# Shaping a minibinder against ribosomal protein uS15

An arginine sits on the C-terminal tail of our target, beside a helical surface that mixes lysines with hydrophobic side chains. The target is small ribosomal subunit protein uS15 from Leptospira borgpetersenii serovar Hardjo-bovis, and the binder has 91 residues. Every structure and binding outcome here is computed, with nothing measured.

Target: MIAAEQKKQIISNFARKAGDTGSTEVQIALIDARIKELNEHFKSHKKDFHSKTGLLRLVGKRKKLLDYLKRTELDRYKKLIETLGLRK

Starting binder: SEAEEIVRLINRAARYVEAGDRKGAEDDINSIFELIPVVLYMELDELERIRDALKEYVKLLKEKGLKEELKDAKLLYKFMSERVEEKKANQ

The predicted pose of the binder on its target:
């Protein structure tokens, strides 16, 4: 579970403009934070099939949004994947 | 490459299954879940190699009657098959 303060910080860091809580970058960043939480959970709960299913679902959702951003706003895409430390 | 690493993990898991070492196979398959986020940036041929290796692993698990291990393997196979279909549709 992402804490409310962490969520607020993510929104602030990735917003395109003041008050932006739903831009593509914000959505991707929030999903990325959740994926990282699930990865940590999985390391200590390796037989939790539901967590594995959830992980794969979020990875797919993040890719869908990243593909959209890459297709529509390539420079924003490049900055975002660098900021989040995603491969390539 | 990470694709080669994933294929190596699948193949080693298969060798563990054939040797009766279910724990070794489980550990190798679980390692793949940690690599899954990078799969989404792979080329079609890399995705197909992983999908095909998982197909053979699923077949092996069915032959051995390893129903619990089959859950994770089928999940991965479905995920990779979907990624192959997406990549083909986008080319």
């Amino acid at each position: 579970m992402i804490a409310a303060e962490q969520k607020k910080q993510i929104i602030s860091n990735f917003a395109r403009k003041a008050g932006d809580t739903g831009s593509t970058e914000v959505q991707i960043a929030l999903i990325d934070a959740r994926i990282k939480e699930l990865n940590e959970h999985f390391k200590s709960h390796k037989k939790d099939f539901h967590s594995k299913t959830g992980l794969l679902r979020l990875v797919g959702k993040r890719k869908k949004l990243l593909d959209y951003l890459k297709r529509t706003e390539l420079d924003r895409y490049k900055k975002l994947i660098e900021t989040l430390g995603l491969r390539k | 490459s990470e694709a080669e690493e994933i294929v190596r993990l699948i193949n080693r898991a298969a060798r563990y299954v054939e040797a009766g070492d279910r724990k070794g196979a489980e550990d190798d398959i679980n390692s793949i879940f940690e690599l899954i986020p990078v799969v989404l940036y792979m080329e079609l041929d890399e995705l197909e190699r992983i999908r095909d290796a998982l197909k053979e692993y699923v077949k092996l698990l069915k032959e051995k009657g390893l129903k619990e291990e089959l859950k994770d393997a089928k999940l991965l196979y479905k995920f990779m098959s979907e990624r192959v279909e997406e990549k083909k549709a986008n080319q």

Each candidate mutates the parent, meaning the best binder so far.

## Helix 2, the loop and helix 3

The first candidate combines N30V in helix 2, Y41F in the following loop and L47Y in helix 3. Binder N30 hydrogen-bonds to target K52, Y41 grazes target L66, Y77, L86 and R87, and L47 has no stable contact. Against the parent, the predicted advantage goes to the variant, and all three mutations carry forward. V30 rests against target K46, and F41 against target Y77 and K88. Losing the hydroxyl may help the ring settle, though its contribution isn't isolated.

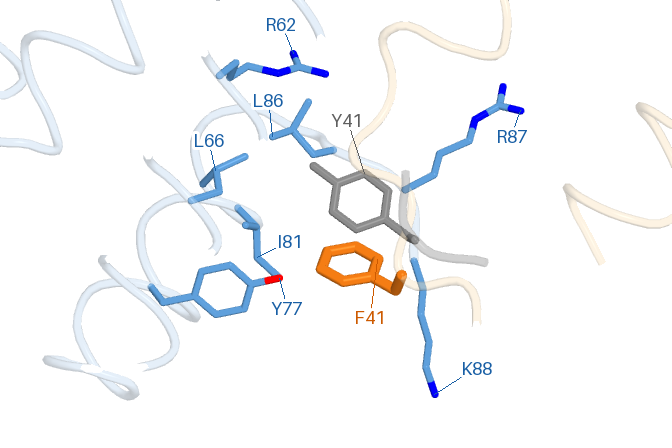
Y41F, with the old side chain gray, the new one orange and target residues, including Y77 and K88, blue. Only one of the repeated predictions is pictured each time, with dashes for its possible hydrogen bonds; some don't hold up in repeat predictions, and the text doesn't count them.

E48I replaces a helix 3 glutamate with no lasting target contact. When it is introduced, predicted binding holds steady, and the parent stays. Isoleucine finds no partner either.

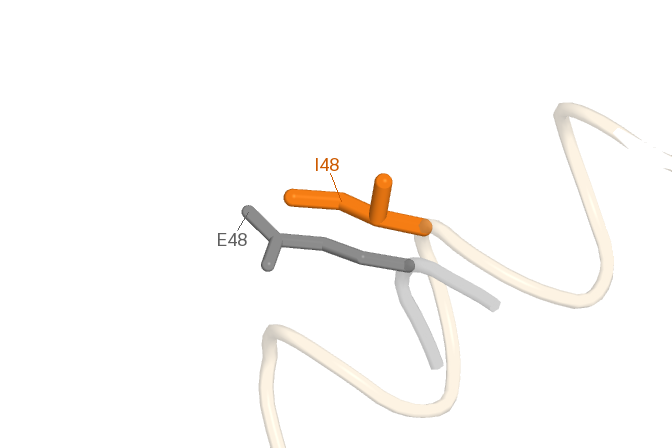
E48I, with no target residue near enough to draw.

Next come E2Y in helix 1 and V30W, where the old residues touch target R87 and K46, respectively. The pair produces essentially unaltered binding in the model and is dropped. W30 spreads over target F42, K43 and K46, while Y2 leaves the arginine, so gain and loss may cancel.

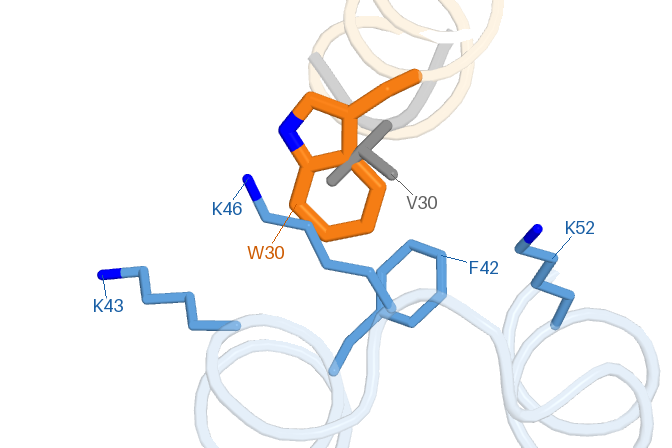
V30W beside target F42, K43, K46 and K52.

D27E, V39I and L40W replace an aspartate salt-bridged to target K46, a valine without steady contacts and a leucine brushing target K63. Engagement is predicted to remain steady, so the parent stands. W40 hydrogen-bonds to the backbone of target G85 and L86, perhaps offsetting the bridge that E27 loses.

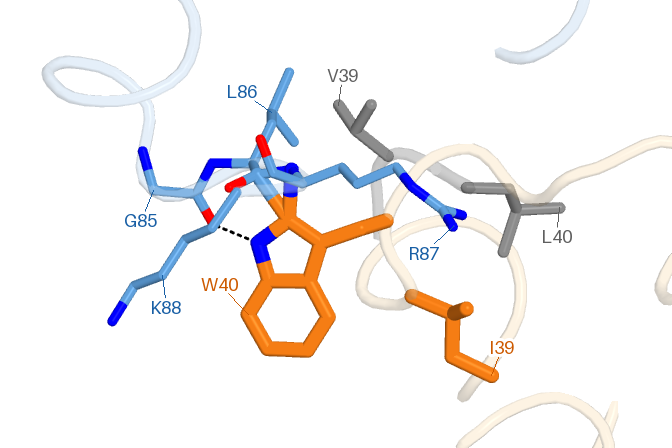
L40W and V39I near target G85 through K88, with the old binder overlaid on the new pose.

## The central patch

D27R, F33D and K71Y arrive together. Binder D27 pairs with target K46, F33 covers target K52, L55 and L56, and K71 in helix 4 leans on target F49. Compared with the parent, this candidate shows a large loss of predicted affinity and is discarded. The pose shifts and R27 loses its partner. D33 bridges to target K52 but leaves the leucines. A carboxylate probably suits that greasy patch poorly, though the other mutations may share the blame.

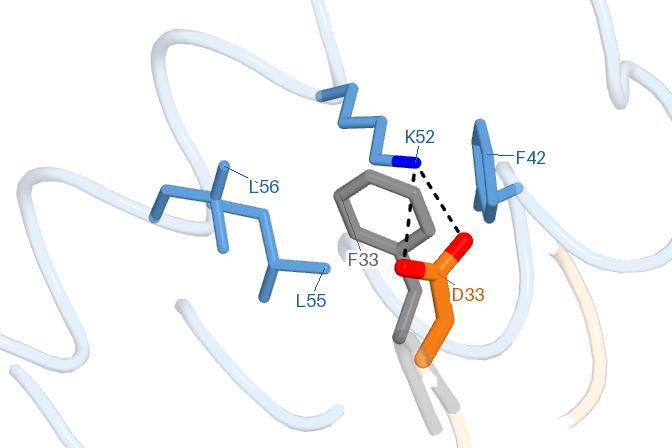
F33D among target F42, K52, L55 and L56.

F33M, E34S and I36V alter that same phenylalanine, a glutamate skimming target N39 and K43, and an isoleucine skimming target L56 and V59. Neither parent nor variant is the better predicted binder, so the parent remains. M33 lies against target F42, K52 and L56, suggesting that a flexible hydrophobe can stand in for the ring.

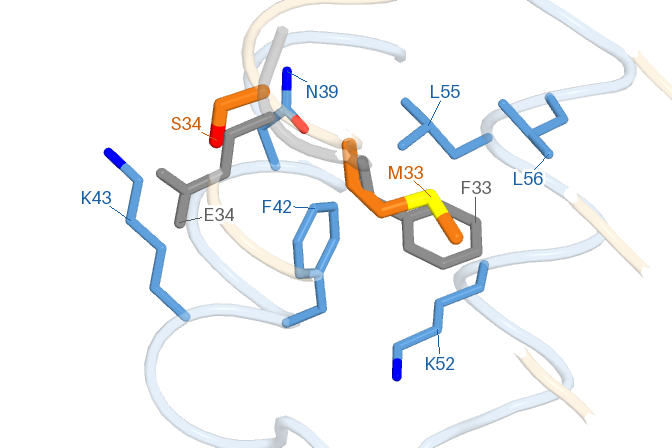
F33M and E34S with target N39, F42, K43, K52, L55 and L56.

## Around the target's tail

L40P and K71R change the loop leucine near target K63 and the lysine on target F49. Versus the parent, the variant has the computed advantage, and both mutations are kept. P40 nestles against target L66 and L86, binder V39 now reaches target R87, and R71 keeps the lysine's contact. Proline restricts the backbone and may hold the loop in a useful shape.

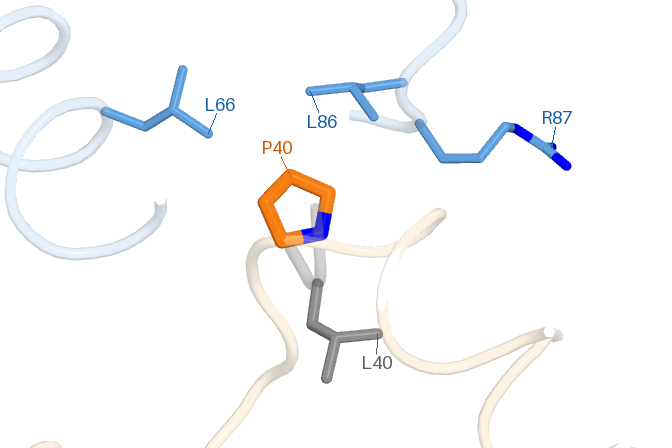
L40P beside target L66, L86 and R87.

V38Y replaces a valine at the end of helix 2 that lies against target R87 and shares a backbone hydrogen bond with it. With tyrosine introduced, predicted binding declines, so valine stays. The hydrogen bond survives, but neither binder Y38 nor V39 packs against the arginine. The ring is probably too bulky for that arrangement.

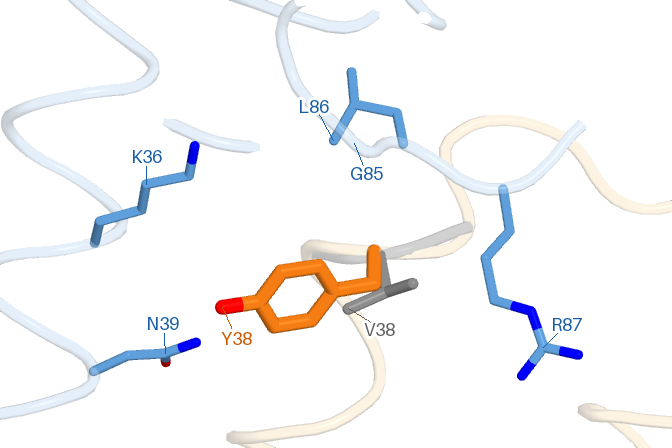
V38Y with target K36, N39 and G85 through R87.

E2L, E68Y and R83Q remove glutamates salt-bridged to target R87 and K47, plus a helix 4 arginine against the like-charged target K63. The result is unaltered predicted binding, and none is kept. Y68 still touches target K47, Q83 hydrogen-bonds to target K63, and binder E5 takes over the bridge to target R87, which may cushion the losses.

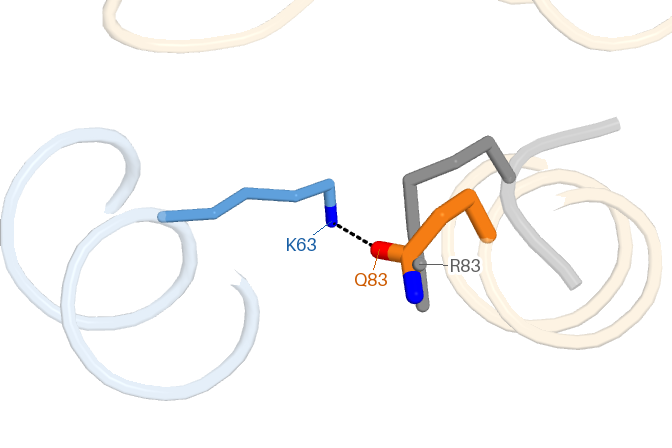
R83Q next to target K63.

V38W, P40L and E48I change the valine on target R87, the proline on target L66 and L86, and the noncontacting glutamate. This variant's engagement is expected to fade, and it is set aside. W38 moves onto target G85 and L86, losing the backbone hydrogen bond, while L40 returns to target K63. Either change could explain the decline.

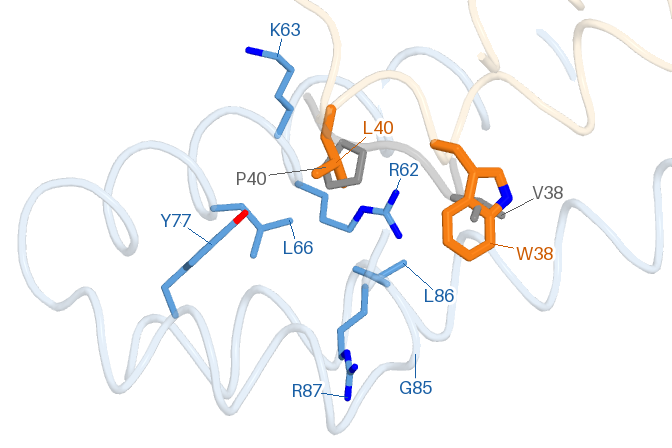
P40L and V38W amid target residues including K63, L66, L86 and R87.

## Helix 2 and the lysine cluster

V30N, M42F and R71K affect the valine on target K46, a loop methionine without stable contacts and the arginine on target F49. Relative to the parent, modelled affinity shows no real change, and the parent continues. N30 hydrogen-bonds to target K52 and the K46 backbone, binder F42 finds no partner, and K71 still meets target F49. Tolerating lysine here hints that proline mattered more in the earlier pair.

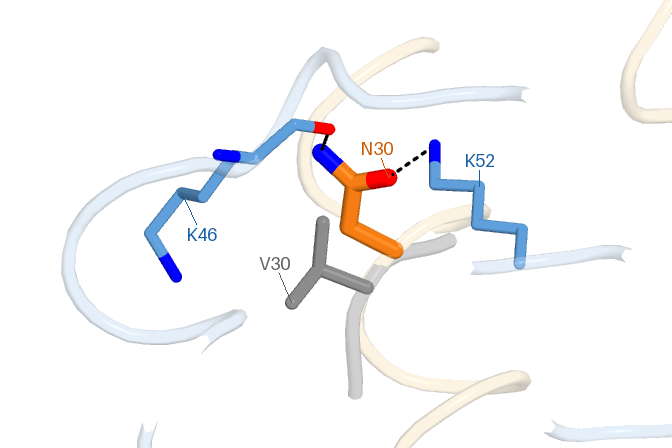
V30N with target K46 and K52.

V30N alone again replaces the valine against target K46. Of the two binders, neither is predicted to be better, so valine remains. N30 touches target F42 and hydrogen-bonds to target K52. Polar and nonpolar contacts seem interchangeable here, so the first candidate's gain may owe more to Y41F or L47Y.

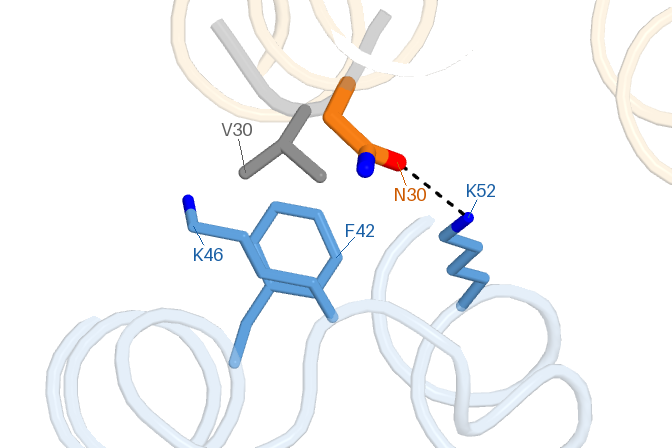
V30N with target F42, K46 and K52.

## Helices 3 and 4

Y47F and L75W change a tyrosine grazing target K63 and a leucine seated among target F49, K52, T53 and L56. The predicted advantage goes to the parent by a wide margin, and both mutations are dropped. W75 loses target K52, and binder P37 comes off target L55 and V59. The large indole may wedge the surfaces apart, although Y47F could contribute.

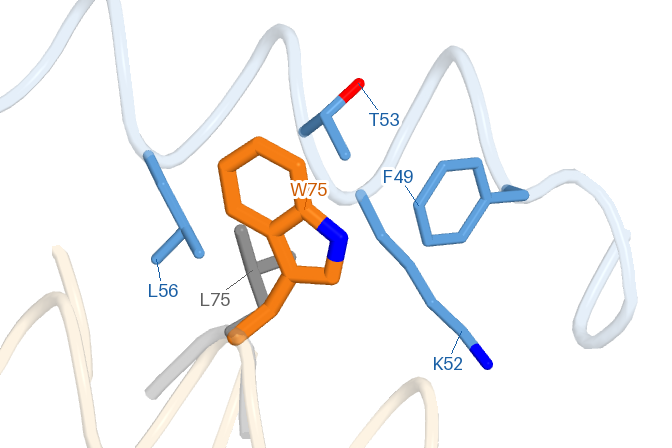
L75W among target F49, K52, T53 and L56.

E82K reverses the charge of a helix 4 residue with no persistent target contact. When it enters the parent, predicted binding improves, and it is kept. K82 makes no steady contact either, so the contacts don't explain the gain.

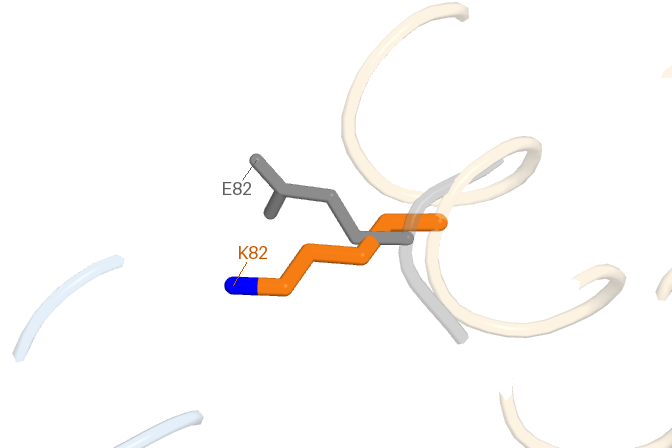
E82K, with no target residue within drawing range.

## The whole interface

The best design carries N30V, L40P, Y41F, L47Y, K71R and E82K. It is predicted to bind far better than the start, with a confidently modelled interface.

Final binder: SEAEEIVRLINRAARYVEAGDRKGAEDDIVSIFELIPVVPFMELDEYERIRDALKEYVKLLKEKGLKEELRDAKLLYKFMSKRVEEKKANQ

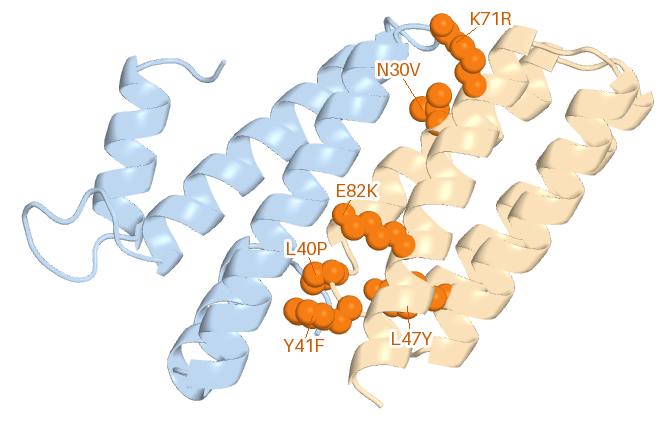
The final complex, with the target pale blue, the binder pale orange and mutated side chains as orange spheres.

The predictions favor hydrophobic cover around target L55 and L56, with phenylalanine or methionine at binder position 33 and leucine at 75, supported by I36, P37 and F79. Near the tail, they favor a compact V38 with its backbone bonded to target R87, P40 against target L66 and L86, and F41 against target Y77.

Binder E2, E26, D27, E68 and D72 meet the target's positive charges, though several appear replaceable. Position 30 is permissive, 71 accepts lysine or arginine, and 82 does better with lysine than glutamate. The models argue against bulky aromatics at 38 and, on the weaker evidence of combined mutations, against aspartate at 33 and tryptophan at 75.